User: The target is a bacterial HicB-like antitoxin domain-containing protein: MKTINVEIWKSEKFYIAKCLEYSNCFTQGKTIEETIRNIKEVIYLILNIKKPKLNIILKDSLVEAL

The starting antibody Fv, numbered sequentially along each chain: VH: QVQLVQSGAEVKKPGSSVKVSCEASGVTDNIPLDSWVRQAPGQGLEWMGGIIPELGLRNYAQKFQGRVTITADGLTSTVYMELSRLRSEDTAVYFCARIGFFGRDFEDNKAIWGQGTMVTVSA VL: DIQMTQSPSSLSASVGDRVTITCRASQSVGGALNWYQQKPGKAPSLLIFSGRFRDSGVPSRFSGSGSGTDFTLTISSLQPEDFATYYCQQDLHPEETFGQGTKVEIK

Expert: All structures and binding effects here are computational predictions, with no experimental measurements behind them.

User: VH I99 grazes target N24 and F26, and VL G31 makes a backbone hydrogen bond with target I46. Would VH I99D + VL G31H be preferred over the starting baseline?

Expert: No, neither is predicted to bind better, so the baseline stays. VH D99 has no steady contact. VL H31 keeps the bond, which needs no particular side chain, and adds packing on target I46, while VL L92 loses its own.

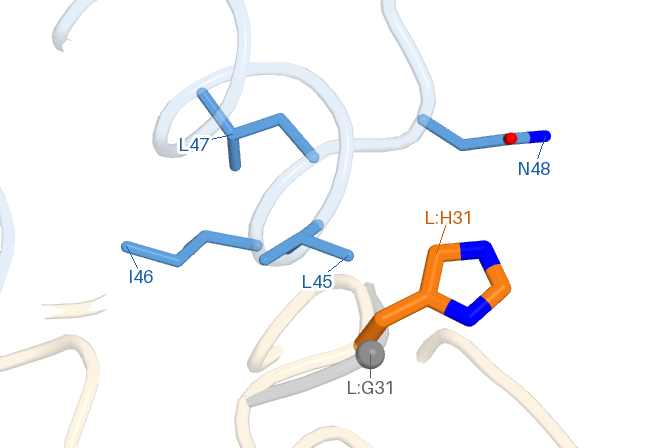
VL G31H near target I46, with the old side chain gray, the new one orange and target residues blue. Here and below, any dashes link polar atoms that lie close in one sampled model; some don't hold up in repeat predictions, and the text doesn't count them.

User: VH P32, in CDR-H1, has no steady target contact. Does VH P32H leave binding intact?

Expert: Yes, and predicted binding improves, making this the baseline. VH H32 only brushes target F26, but VH I31 gains packing on that ring and a backbone hydrogen bond to target Q28. Removing the rigid proline probably lets the loop settle against this strand.

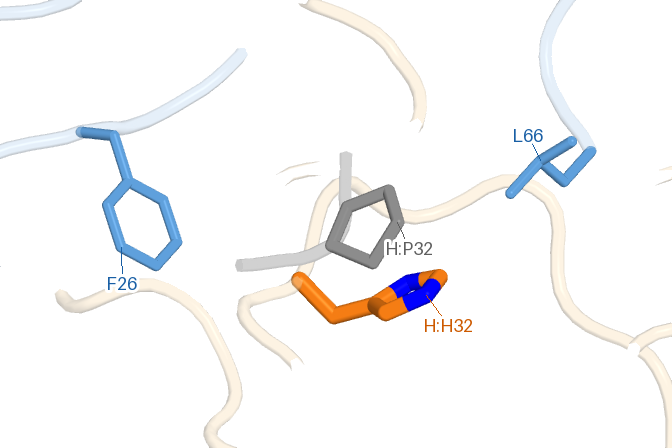
VH P32H near target F26 and L66.

User: VH N30 hydrogen-bonds to target Q28, and VH I52 packs on target K18 and F26. With VH N30G + I52V, does the binder hold on any differently?

Expert: Yes, its predicted hold weakens, and the baseline stays. Glycine loses the hydrogen bond, and the shorter valine reaches target F26 but not K18. Either loss could be responsible.

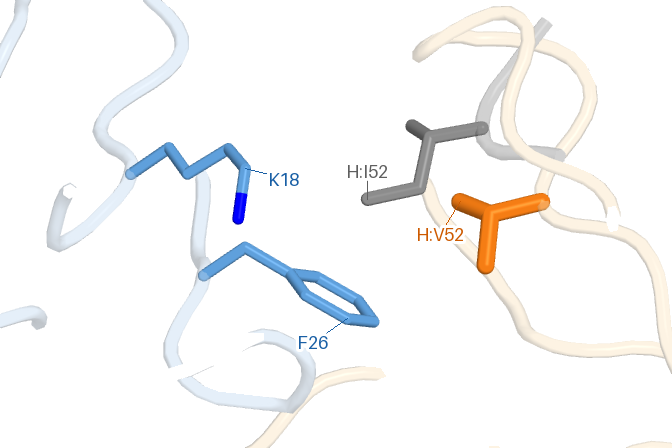
VH I52V near target K18 and F26.

User: VH I31 packs on target I16, F26, T27 and Q28, while VH G100 skims target F26. Predict the effect of VH I31G + G100F on complex formation.

Expert: It is predicted to be essentially unaffected, so neither replacement is kept. VH G31 retains only the backbone bond to target Q28, and VH F100 finds no steady partner. VH L55 and F101 now pack on target I16, perhaps compensating for the missing isoleucine.

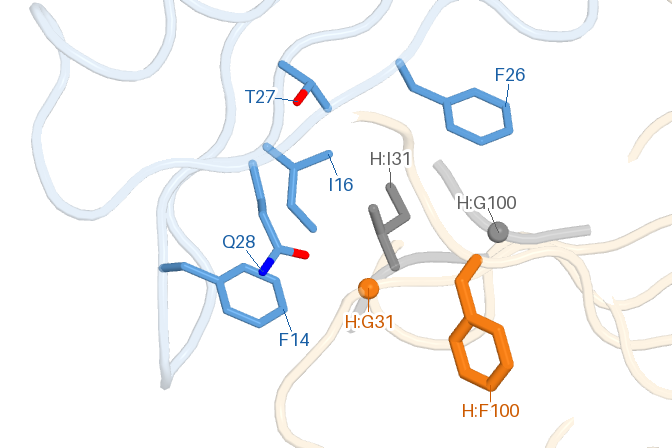
VH I31G + G100F near target F14, I16, F26, T27 and Q28.

User: VH F101 lies against target F26, T27 and Q28, and VL E96 grazes target S23. Would VH F101L + VL E96D be preferred?

Expert: No, predicted binding is about equal, and the baseline stands. Leucine still covers target F26 and Q28, while the shorter aspartate loses touch. An aromatic ring seems dispensable at VH 101.

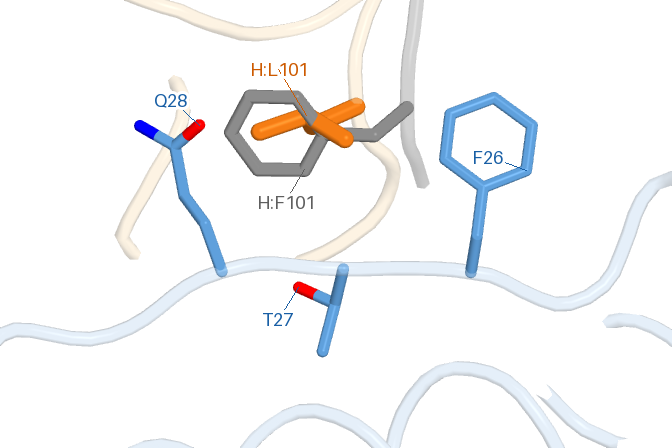
VH F101L near target F26, T27 and Q28.

User: VH I31 sits on target I16 and F26 through Q28, and VH L33 packs on target F26. Does VH I31Y + L33I leave binding intact?

Expert: No, predicted binding is badly impaired, and both are dropped. No reliable bound arrangement emerges, so new contacts are unknown. Tyrosine may be too bulky for a site that accepts isoleucine or glycine, though the branching of VH I33 could also contribute.

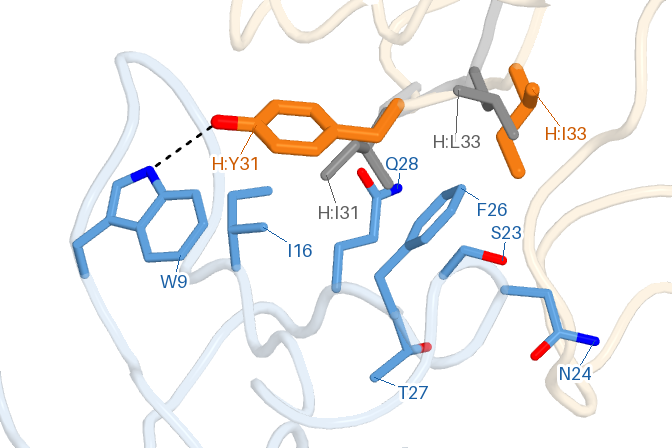
VH I31Y + L33I near target W9, I16, F26 and Q28.

User: VH F101 covers target F26 through Q28, whereas VH F106 has no steady contact. Does VH F101L + F106N change the hold?

Expert: Yes, it is predicted to loosen, so the baseline stays. Leucine keeps those contacts and asparagine makes none, but VH F102 loses its backbone bond to target T27. Since VH F101L was tolerated earlier, suspicion falls on VH F106N, perhaps through the shape of CDR-H3.

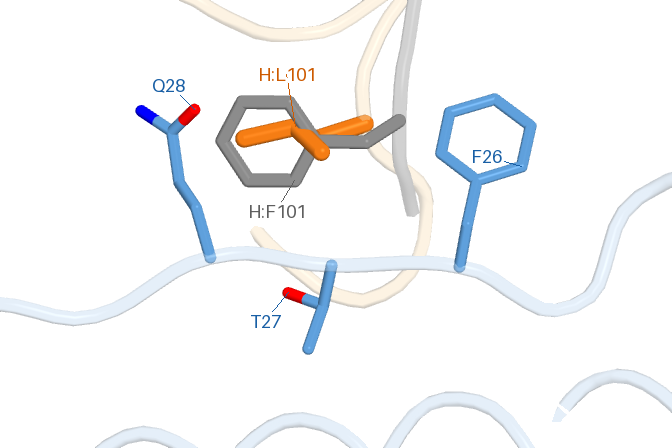
VH F101L near target F26, T27 and Q28.

User: VH G100 only skims target F26, and VH F106 makes no lasting contact. What does VH G100S + F106L do to complex formation?

Expert: It is predicted to be disfavoured, and the variant is set aside. Neither new residue engages the target. VH R104 gains a salt bridge with target E41, but VH F102 loses packing on target I46 and, again, its bond to target T27. That fits a supporting role for VH F106, though neither variant isolates it.

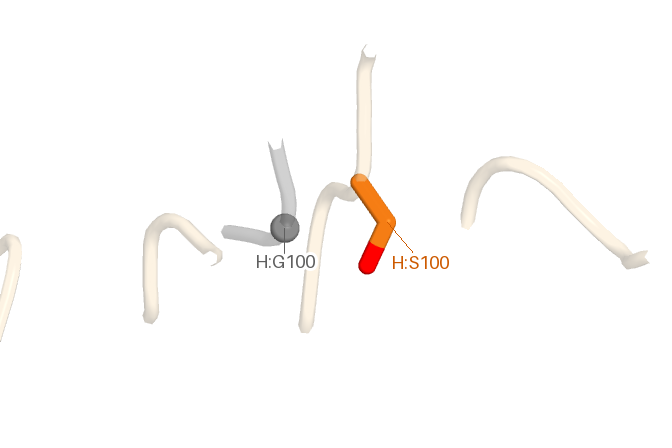
VH G100S, with no target residue close enough to be drawn.

User: VH F102 packs on target N24, V42 and I46 and bonds through its backbone to target T27. VH R104 has no steady contact in this baseline. Would VH F102Y + R104P be preferred?

Expert: Yes, it is predicted to bind better and becomes the baseline. Tyrosine keeps the backbone bond and packs on target V42 and L45, while proline rests on target N38. Both now meet the target's helix, and proline may stiffen the loop, but their contributions cannot be separated.

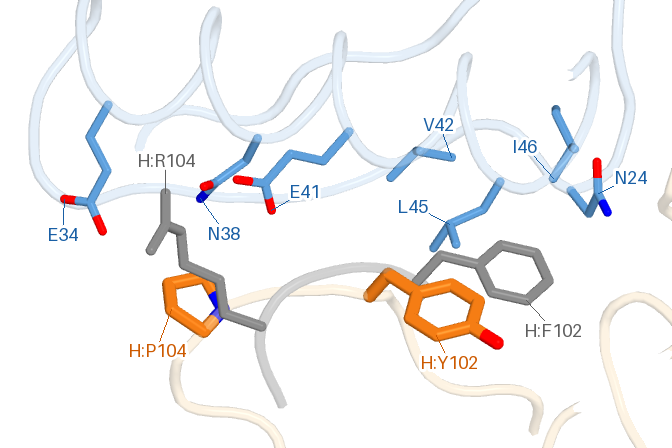
VH F102Y + R104P near target N38, E41, V42 and L45.

User: VH I31 still packs on target I16 and F26 through Q28. Does VH I31R leave binding intact?

Expert: No, predicted binding drops sharply, with no dependable bound structure, and the baseline stays. This lone replacement suggests that a long, charged side chain cannot fit this largely hydrophobic site, consistent with the tyrosine variant.

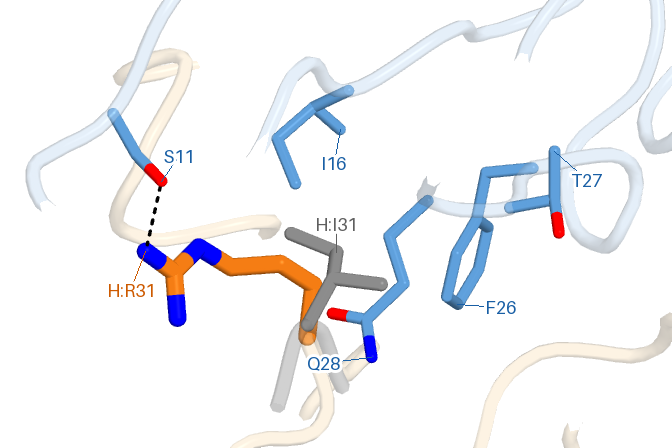
VH I31R near target I16, F26, T27 and Q28.

User: VH L57 packs on target K18, and VH I99 brushes target F26. Is the hold any different with VH L57E + I99L?

Expert: Yes, it is predicted to be far weaker, so both are dropped. Glutamate forms a salt bridge with target K18, leucine grazes target N24 and F26, and VH L55 leaves target I16. The salt bridge may not repay the cost of shedding water, but the contacts do not explain so large a drop.

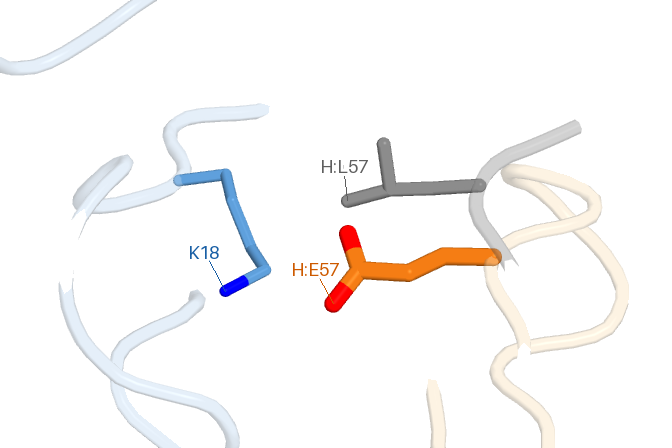
VH L57E near target K18.

User: VL R52, in CDR-L2, lightly touches target L45. Predict how VL R52S affects complex formation.

Expert: It is predicted to make little difference, and the baseline stands. Serine has no steady contact, while VL S50 picks up packing on target L45. The arginine appears to contribute little in this baseline.

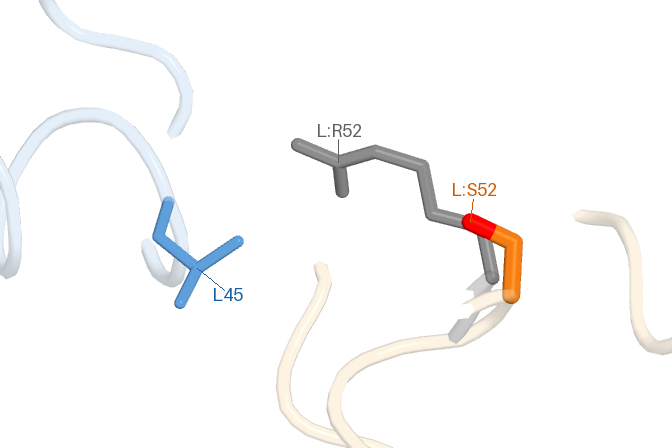
VL R52S near target L45.

User: VH L33 packs on target F26, and VH F101 on target F26 through Q28. Would VH L33M + F101S be preferred?

Expert: Yes, predicted binding is better, and this becomes the baseline. Methionine keeps the packing on target F26, serine hydrogen-bonds to that residue's backbone, and VH F106 reaches target Q28, although VH Y102 loses its bond to target T27. A small hydroxyl plausibly suits the strand's exposed backbone, but the flexible methionine may matter too.

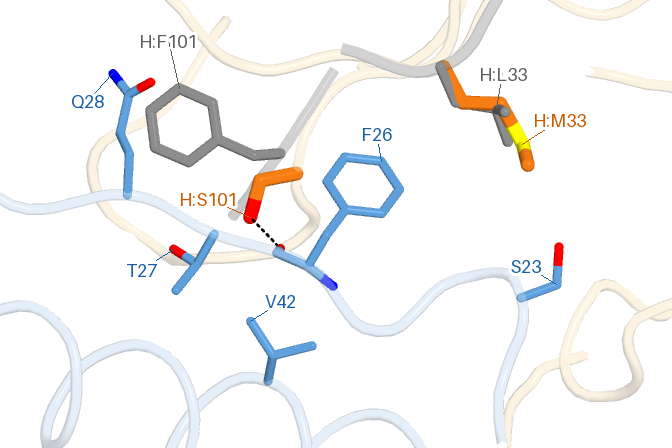
VH L33M + F101S near target F26, T27 and Q28.

User: VL H93, in CDR-L3, grazes target S23. Does VL H93Y leave binding intact?

Expert: Yes, predicted binding is essentially untouched, and the baseline stays. Tyrosine packs on target Y22 and VL P94 on target S23, while VH E54 leaves target S11. Extra contact with this target loop seems to bring little net gain.

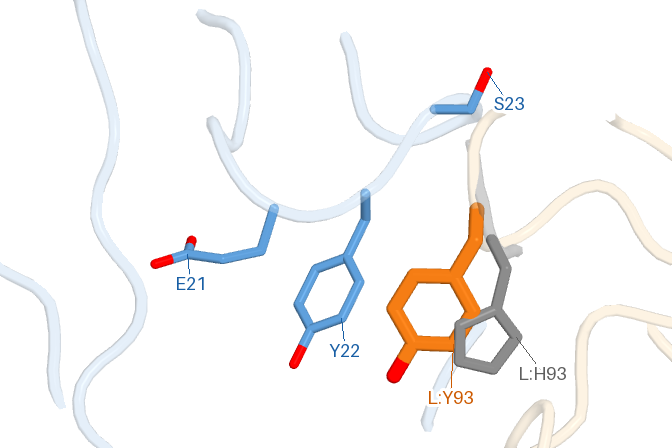
VL H93Y near target E21, Y22 and S23.

User: VH S101 bonds to the backbone of target F26, and VL G31 to that of target I46. Does VH S101E + VL G31M alter the hold?

Expert: Not really; it is predicted to be as before, so neither is kept. Glutamate hydrogen-bonds to target T27 instead, and methionine keeps the backbone bond while packing on target I46. VH F106 leaves target Q28, so gains and losses may cancel.

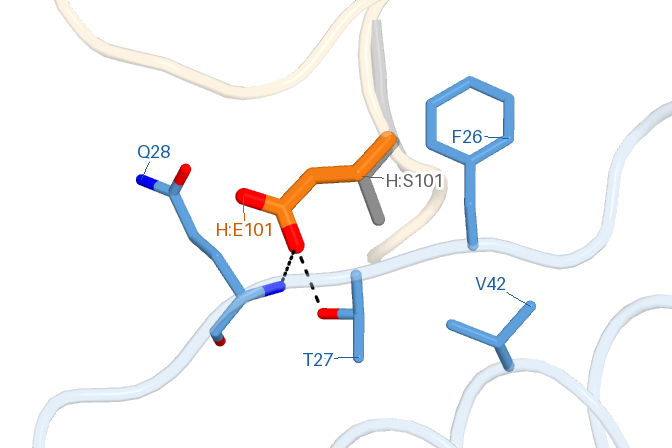
VH S101E near target F26, T27 and Q28.

User: VL G31 has just its backbone bond to target I46, and VL F53 packs on target L45. Predict the effect of VL G31F + F53R on complex formation.

Expert: It is predicted to be favoured, and both are kept. Phenylalanine preserves the bond and packs on target I46 and N48. VL R53 only grazes target L45, but VL R52 now bonds to that residue's backbone. The ring may cover the helix end better than histidine or methionine did, though neither replacement is tested alone.

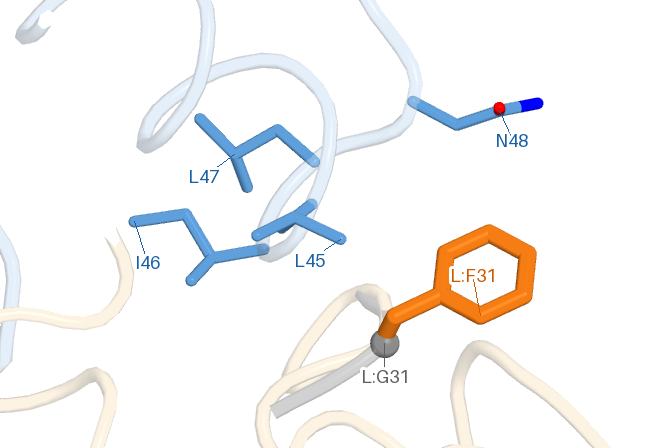
VL G31F near target L45, I46, L47 and N48.

User: Which design is best overall, and what does this target want?

Expert: The best carries VH P32H + L33M + F101S + F102Y + R104P and VL G31F + F53R. It is predicted to bind far better than the start, with a confidently modelled interface: VH: QVQLVQSGAEVKKPGSSVKVSCEASGVTDNIHMDSWVRQAPGQGLEWMGGIIPELGLRNYAQKFQGRVTITADGLTSTVYMELSRLRSEDTAVYFCARIGSYGPDFEDNKAIWGQGTMVTVSA VL: DIQMTQSPSSLSASVGDRVTITCRASQSVGFALNWYQQKPGKAPSLLIFSGRRRDSGVPSRFSGSGSGTDFTLTISSLQPEDFATYYCQQDLHPEETFGQGTKVEIK

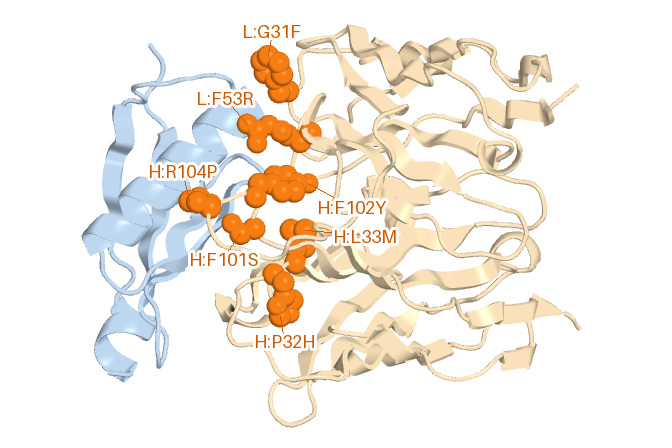
The final complex, with the target pale blue, the binder pale orange and side chains that differ from the start as orange spheres.

On the target's strands, the predictions favour compact hydrophobic packing around I16 and F26, supplied by VH I31, M33, I52 and L55, with VH L57 against target K18. Hydrogen bonds from VH N30, the VH I31 backbone and VH S101 secure target F26 through Q28, and histidine is preferred to proline at VH 32.

Along the helix, they favour VH P104 on target N38 and E41, paired with VH Y102, and an aromatic VL F31 on target I46, paired with VL R53. VL D91 and L92 anchor target N24 and S23 through backbone bonds.

They argue most clearly against a large or charged residue at VH 31. With less certainty, because the replacements came in pairs, they discourage replacing VH F106, trimming VH N30 and I52, or combining glutamate at VH 57 with leucine at VH 99.